# A minibinder for the aromatic loops of phosphoribosylglycinamide formyltransferase

The binder covers a surface of loops and neighbouring strands on a phosphoribosylglycinamide formyltransferase from Actinomycetes, where aromatic side chains lie alongside lysines. The target sequence may represent a single domain, and the binder is a helical miniprotein of 66 residues. All structures and outcomes here are computed predictions, unconfirmed by experiment.

Target sequence: MPHPVMFSEHDPGLADVRAIALAFPGAVEKISWGRPVFCAPKMFAVYGGSEKGEAKGVHVPYPHALLIKVDDSDRRALVQDRRYFFPAYLGPFGWLGLDLTATVVDWTEVRELLDASYRMVAPKKLLRQLDQRQSGSGPDMIRSETP

Starting binder: HPSPMSAEELLERLKRMLRESDDGEDRAKLTAMIHFLEFMLYGNDEFPFDIADVDEDELERLRREQ

Structure prediction before any mutation:
């Protein structure tokens, strides 16, 4: 059964998140919990989320957010930044949310967050492909960098 | 202070608990948590429960249990 749709195609930052996330080797978009999720094959990013409220079952919505997996040391630093929040359900498993409407989005930062999250979940074959693309030796259809 | 269980470890533990449970309310609760972890780990296109049916506090308690 499909979940209710929790996003709009023109939501702030969604097009840019898609463009970045889907460029990773083997990445596909699925709809889970009514939200765009990005998998390779394990989930490494979600568009939209919420934060657990004080009362059981009550959540604070963040409909225009990027959810990504983050290692523990980075997470400790980032949770001091008001742009980030501890996402409901996913937070205990190493995820953070970045509110894409809190300030002007730093897309260099977002690319780095997505790259790091992808690298935490993707299988070694896909990581080798990513390394080749970033060194300018990727698949033929990927443009080479001039060193 | 052992580290909390990974999502994969917790999923396997919840499945064992489900096999051992004979109370219908407990089984429904466990099933919702199992489905959530499967969504998180595998990105399933379908979630047969409202996400609100997943008891976040119980998940965290079980994840940290020694």
């Amino acid at each position: 059964m499909p979940h209710p749709v929790m996003f709009s195609e023109h939501d702030p930052g969604l097009a840019d998140v898609r463009a970045i996330a889907l460029a990773f080797p083997g990445a596909v978009e699925k709809i889970s919990w009514g939200r765009p999720v990005f998998c390779a094959p394990k989930m490494f990013a979600v568009y939209g989320g919420s934060e657990k409220g004080e009362a059981k079952g009550v959540h604070v919505p963040y409909p225009h957010a990027l959810l990504i997996k983050v290692d523990d040391s980075d997470r400790r630093a980032l949770v001091q930044d008001r742009r980030y929040f501890f996402p409901a359900y996913l937070g205990p498993f190493g995820w953070l949310g970045l509110d894409l409407t809190a300030t002007v989005v730093d897309w260099t930062e977002v690319r780095e967050l997505l790259d790091a999250s992808y690298r935490m979940v993707a299988p070694k074959k896909l990581l080798r492909q990513l390394d080749q693309r970033q060194s300018g030796s990727g698949p033929d259809m990927i443009r080479s960098e001039t060193p | 202070h052992p580290s909390p269980m990974s999502a994969e470890e917790l999923l396997e533990r919840l499945k064992r608990m489900l096999r051992e449970s004979d109370d219908g309310e407990d089984r429904a609760k466990l099933t919702a948590m199992i489905h959530f972890l499967e969504f998180m780990l595998y990105g399933n296109d379908e979630f047969p429960f409202d996400i609100a049916d997943v008891d976040e506090d119980e998940l965290e308690r079980l994840r940290r249990e020694q």

At the start, binder helix 2 lays F36, L37 and M40 across a patch formed by target Y89, L90 and F93, while binder F39 meets target W33. Helix 1 brings A7 and L10 against target F93 and pairs E8 with target K42. Further along the binder, I51, V54 and E56 gather around target Y89, and R63 reaches target P92 and F93.

## Helix 2 and the following loop, around target W33

The first variant combines F39→Y in helix 2, F49→D in the following loop and E56→T in helix 3, and is predicted to strengthen binding. Y39 keeps the contact with target W33 and extends to S32 and M43. D49 only grazes target M1, where F49 had no stable partner. T56 still rests on target Y89, although the hydrogen bonds to that residue from binder E56 and I51 disappear.

The wider reach of tyrosine is a plausible source of the gain, but the edits are not tested separately. All three are carried forward.

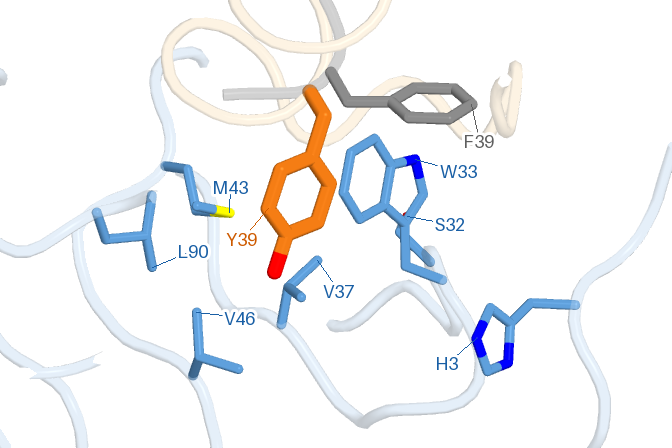
F39→Y near target S32, W33 and M43, with the old side chain in gray, the new one in orange and target residues in blue. These views use one predicted model apiece and draw its polar contacts as dashes; only those that persist from model to model count as bonds in the text.

D45→Y, in the same loop, is strongly disfavored by the calculation. Aspartate sits against target S32 and hydrogen-bonds to the backbone of W33, whereas tyrosine merely brushes both. Binder V54 also loses target Y89. A short carboxylate probably fits this backbone site in a way that a bulky ring cannot, and D45 stays.

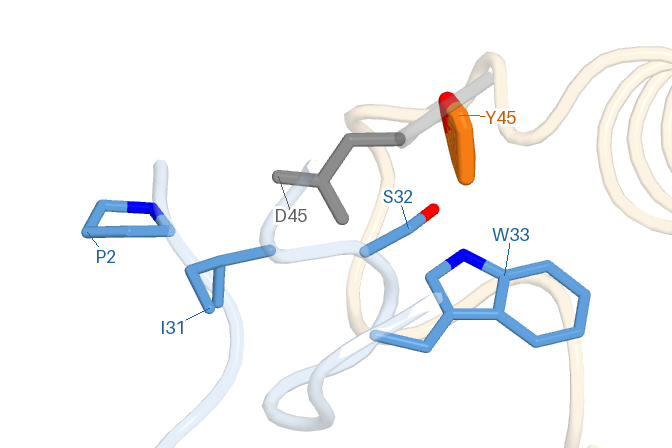
D45→Y beside target I31, S32 and W33.

Later in the loop, V54→I is predicted to be beneficial. Valine touches only target Y89, while isoleucine, larger by one carbon, reaches W33 too, as binder I51 gives up its own W33 contact. Spanning both rings from position 54 appears to be the better arrangement, and I54 joins the best design so far.

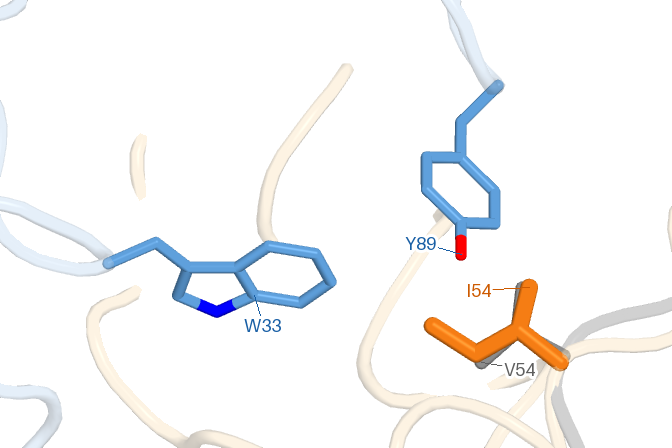
V54→I with target W33 and Y89.

## The helices and the target patch from Y89 to W95

L14→F, in helix 1, is predicted to be highly damaging. Neither side chain has a lasting contact with the target, yet binder M40 loses target W95, and the contact with target W33 passes from I54 back to I51. The effect seems indirect, perhaps through altered packing within the binder. L14 is retained.

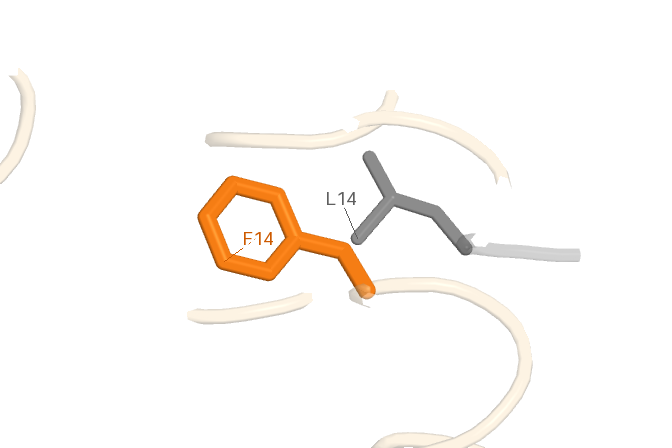
L14→F, with no target residue near enough to be drawn.

In helix 2, M40→V is predicted to weaken binding greatly. Methionine reaches target L90, F93 and W95, but valine falls short of W95. The binder loop also loosens, with D45, E46 and P48 losing contacts to target W33. A long, flexible side chain seems to suit this site better than a short, branched one, so M40 stays.

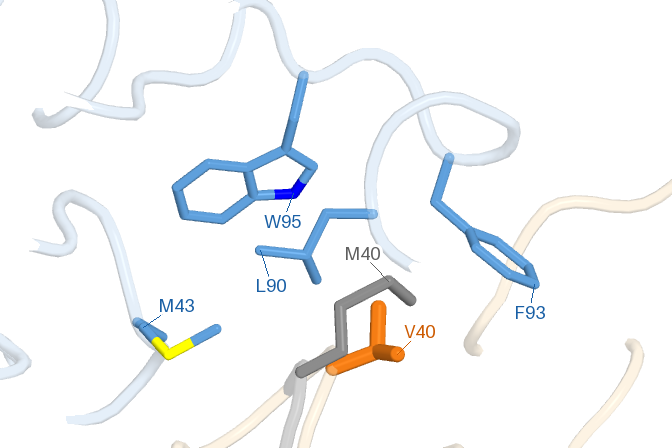
M40→V among target M43, L90, F93 and W95.

The calculation strongly disfavors E8→W, L41→Y and T56→W together. In the best design so far, E8 forms a salt bridge with target K42, L41 bonds backbone to backbone with target M43, and T56 hydrogen-bonds to target K52. The variant cannot be placed reliably on the target, leaving no contacts to show which large ring is responsible, and it is dropped.

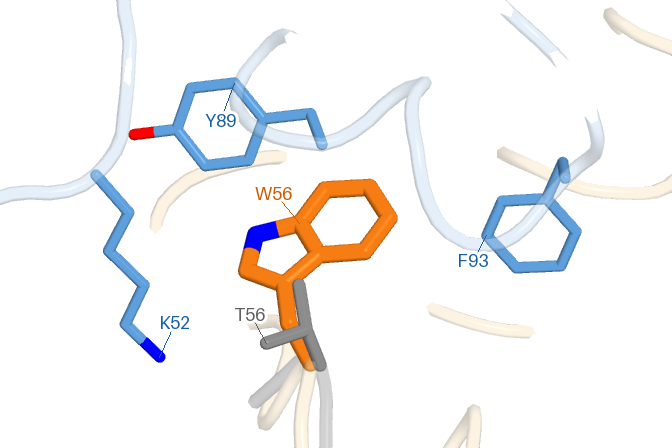
T56→W with target K52, Y89 and F93.

F36→D, Y39→T and L41→I, all in helix 2, are predicted to be severely deleterious. F36 lies against target W33, Y89, L90 and F93, and aspartate holds none of them. T39 keeps only target W33, while I41 preserves the backbone bond and adds contact with target K42. Putting a charge in place of a central ring is a likely cost, though it is not isolated here. None of the edits is kept.

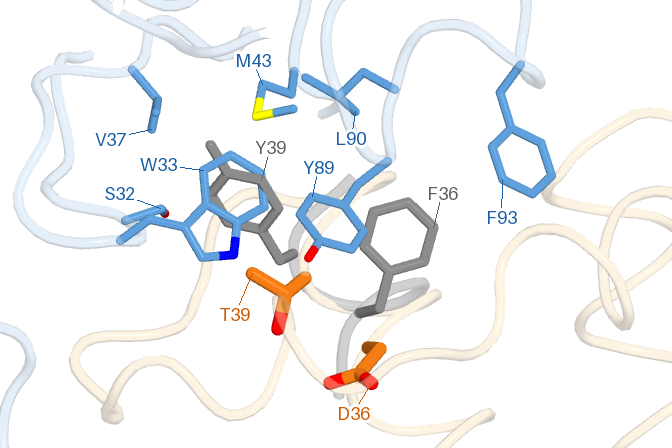
Y39→T and F36→D facing target W33, Y89, L90 and F93.

T56→M, in helix 3, is predicted to be neutral. Methionine stays against target Y89 but gives up the hydrogen bond to K52, which suggests that this bond is dispensable or its loss is offset. The best design so far keeps T56.

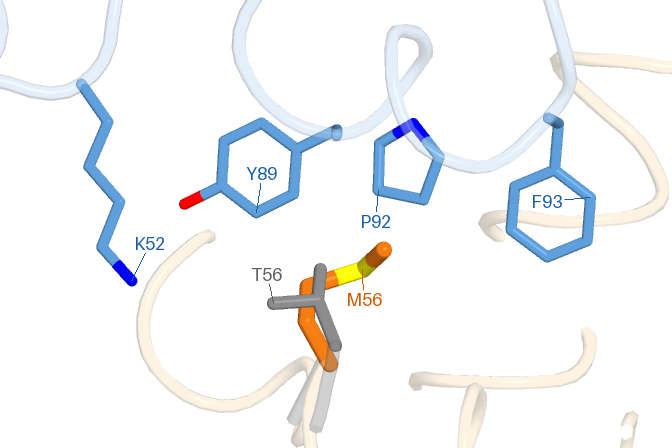
T56→M near target K52 and Y89.

## The binder loop and the rim near target S32 and K42

Y39→M, F47→I and P48→V are predicted to weaken binding sharply. M39 keeps target W33 but loses S32 and M43. Binder F47 and P48 both lean on target W33, whereas their replacements lie toward the target's N terminus, V48 only loosely. Uncovering the tryptophan may account for part of the loss, and the variant is set aside.

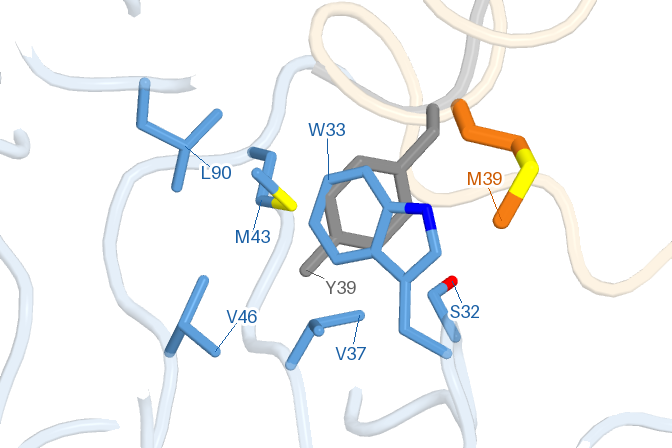
Y39→M near target S32, W33 and M43.

The loop edits E46→Y, F47→L and I51→D are disfavored by the calculation. Position 46 loses its backbone hydrogen bond to target W33, L47 keeps target W33 but not H3, and D51 leaves target Y89. Binder P48 also comes off the tryptophan. Thinner nonpolar cover over the target's rings is a reasonable explanation, and the loop stays as it was.

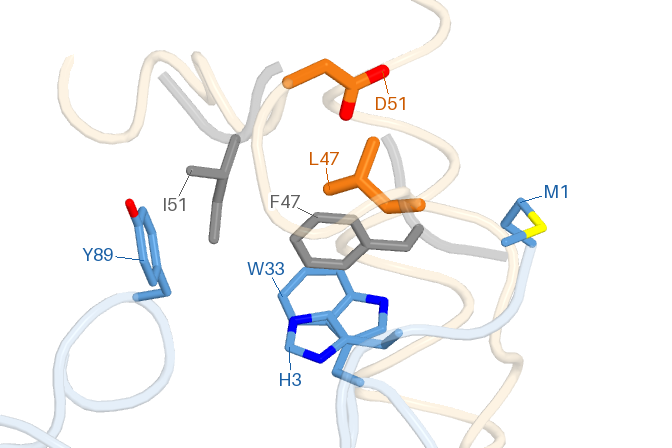
F47→L and I51→D with target H3, W33 and Y89.

E8→D, G43→A and E46→A are predicted to be tolerated, with essentially no change. The shorter acid still pairs with target K42, and the alanines maintain the backbone hydrogen bonds to target S32 and W33. Main-chain bonds can survive a new side chain if the local conformation holds. With no gain, the edits are not adopted.

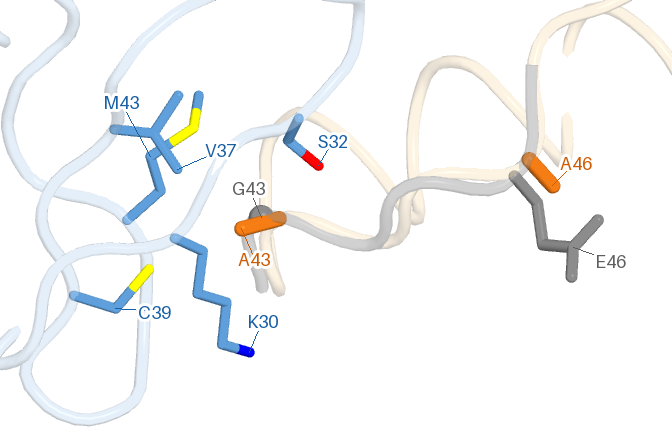
G43→A and E46→A near target K30, S32 and V37.

E8→W, Y39→V and E46→M are predicted to be very damaging. No dependable binding arrangement emerges, so the new contacts are unknown. Tryptophan cannot form the salt bridge to target K42, and valine probably cannot span target S32, W33 and M43 as Y39 does, but their shares of the loss cannot be separated. The variant is discarded.

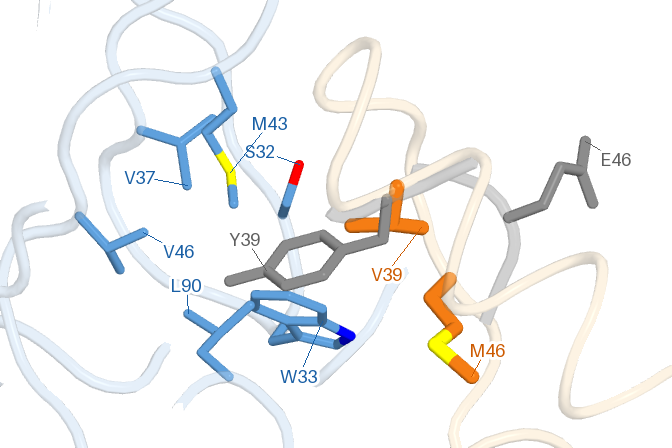
Y39→V and E46→M with target S32, W33 and M43.

## Helices 1 and 2, between target F93 and M43

L10→F is strongly disfavored by the calculation. Either side chain touches target F93, but with phenylalanine the binder shifts, breaking the E8 salt bridge to target K42 and the L41 backbone bond to target M43. New contacts, including a hydrogen bond from Y39 to target S32, do not appear to compensate. The ring may be too bulky for the original fit, and L10 stays.

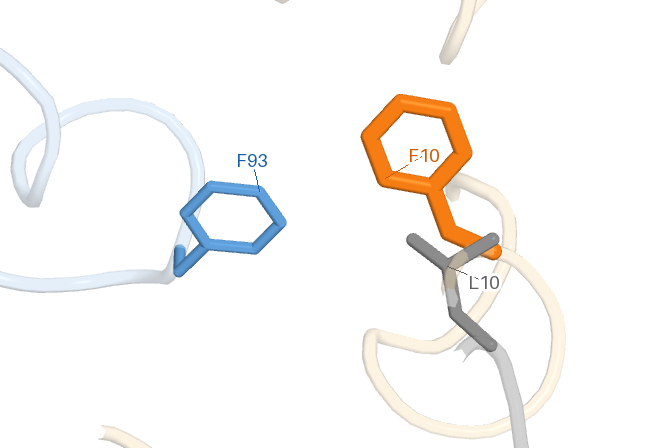
L10→F against target F93.

Together, L10→I, M40→E and L59→R are predicted to be highly deleterious. All three original side chains touch target F93, and the variant has no trustworthy placement. Bringing charges onto a nonpolar patch would carry a cost in shedding water, which may explain the result, though no single edit can be blamed. None is carried forward.

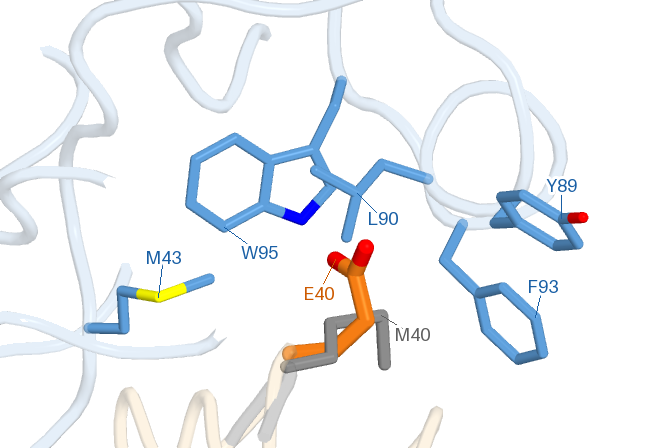
M40→E, with the variant laid onto the earlier design's pose, among target L90, F93 and W95.

M40→Y is predicted to weaken binding markedly. Tyrosine keeps target L90, F93 and W95, adds M43, and hydrogen-bonds to K69 and W95. However, the binder moves, and E8 and L41 lose their links to target K42 and M43, as they do with L10→F. Richer local contacts seem to come at the expense of the overall fit, so methionine remains.

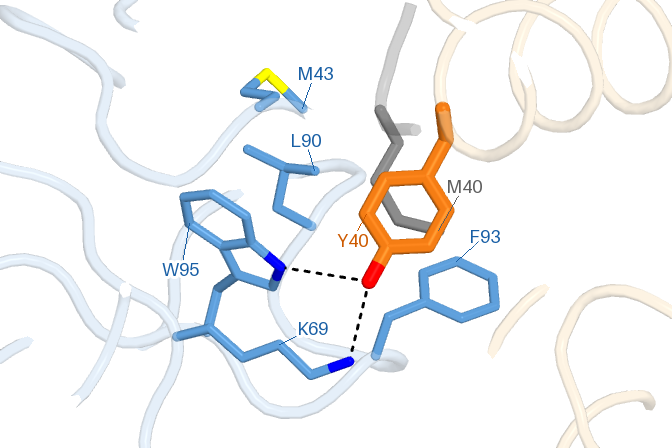
M40→Y with target M43, K69, F93 and W95.

P4→R, near the binder's N terminus, is predicted to be neutral. Neither residue engages the target consistently, which fits the lack of effect, and P4 is left in place.

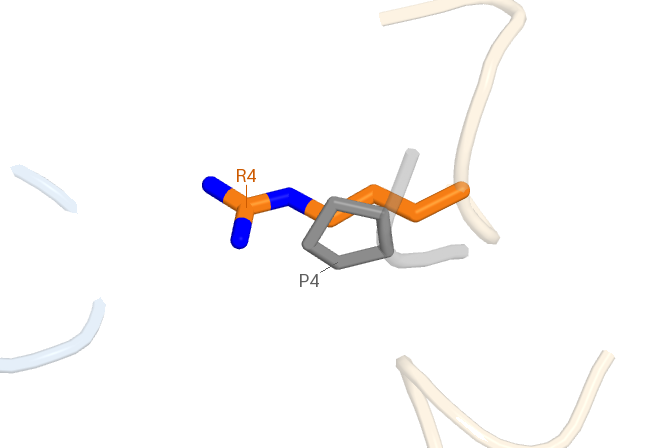
P4→R, with no target residue within drawing distance.

The calculation strongly disfavors Y39→W. Tryptophan hydrogen-bonds to target S32 and touches W33, M43 and L90. Meanwhile, binder D45 and E46 lose their hydrogen bonds to target W33, and M40 loses target W95. The larger ring may displace its neighbours, and Y39 is kept.

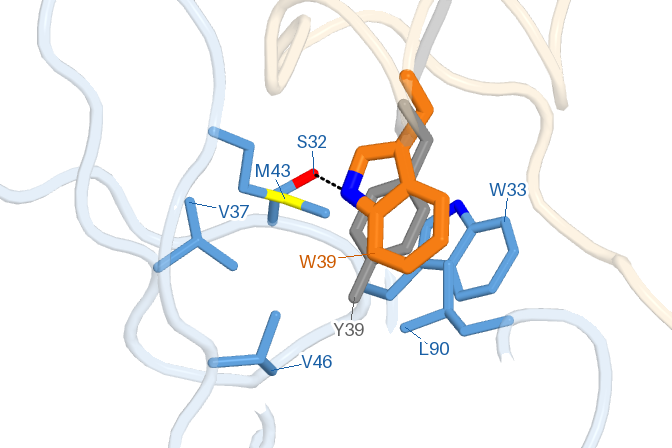
Y39→W among target S32, W33, M43 and L90.

L10→V, L41→F and I51→E are predicted to be severely damaging. The original residues meet target F93, M43 and Y89, respectively, but the variant's position is too uncertain for contacts to explain the outcome. The best design so far is unchanged.

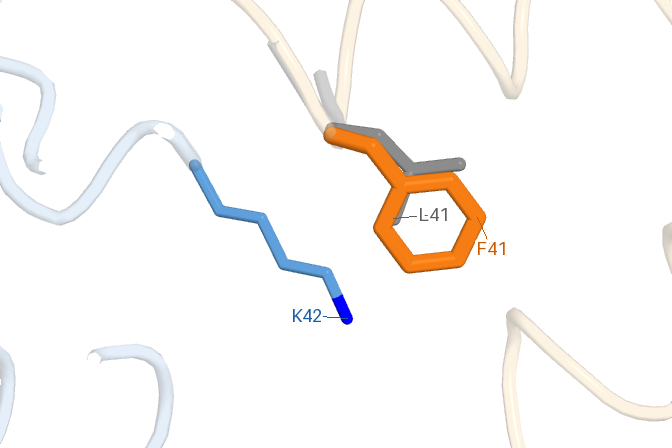
L41→F beside target K42.

## The interface as a whole

The best design overall carries F39→Y, F49→D, V54→I and E56→T. The calculation favors it by a wide margin over the start, and its interface is predicted with confidence.

Final binder: HPSPMSAEELLERLKRMLRESDDGEDRAKLTAMIHFLEYMLYGNDEFPDDIADIDTDELERLRREQ

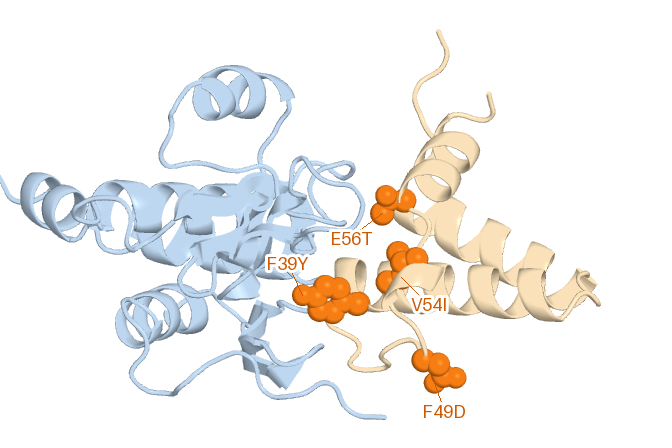
The whole final complex, with the target in pale blue, the binder in pale orange and side chains that differ from the start as orange spheres.

The predictions favor a binder that covers target W33 and the Y89, L90, F93 and W95 patch with closely sized, largely nonpolar side chains. On helix 2, that means phenylalanine at 36, tyrosine at 39 and flexible methionine at 40. Binder leucines 10, 37 and 59 surround target F93, isoleucines 51 and 54 cover target Y89, and F47, P48 and I54 rest on target W33.

Around this core, the favored designs keep an acid at binder position 8 for target K42, aspartate at 45 for the backbone of target W33, and main-chain hydrogen bonds from positions 41, 43 and 46. Binder positions 4, 43, 46 and 56 show some latitude.

The predictions argue against larger rings at binder positions 10, 14, 39, 40 and 45, and against valine at 40. Less directly, since the evidence comes from combined edits, they discourage charges at 36, 40, 51 and 59. Added contacts at one position are not favored when they cost the binder its salt bridge or backbone bonds elsewhere.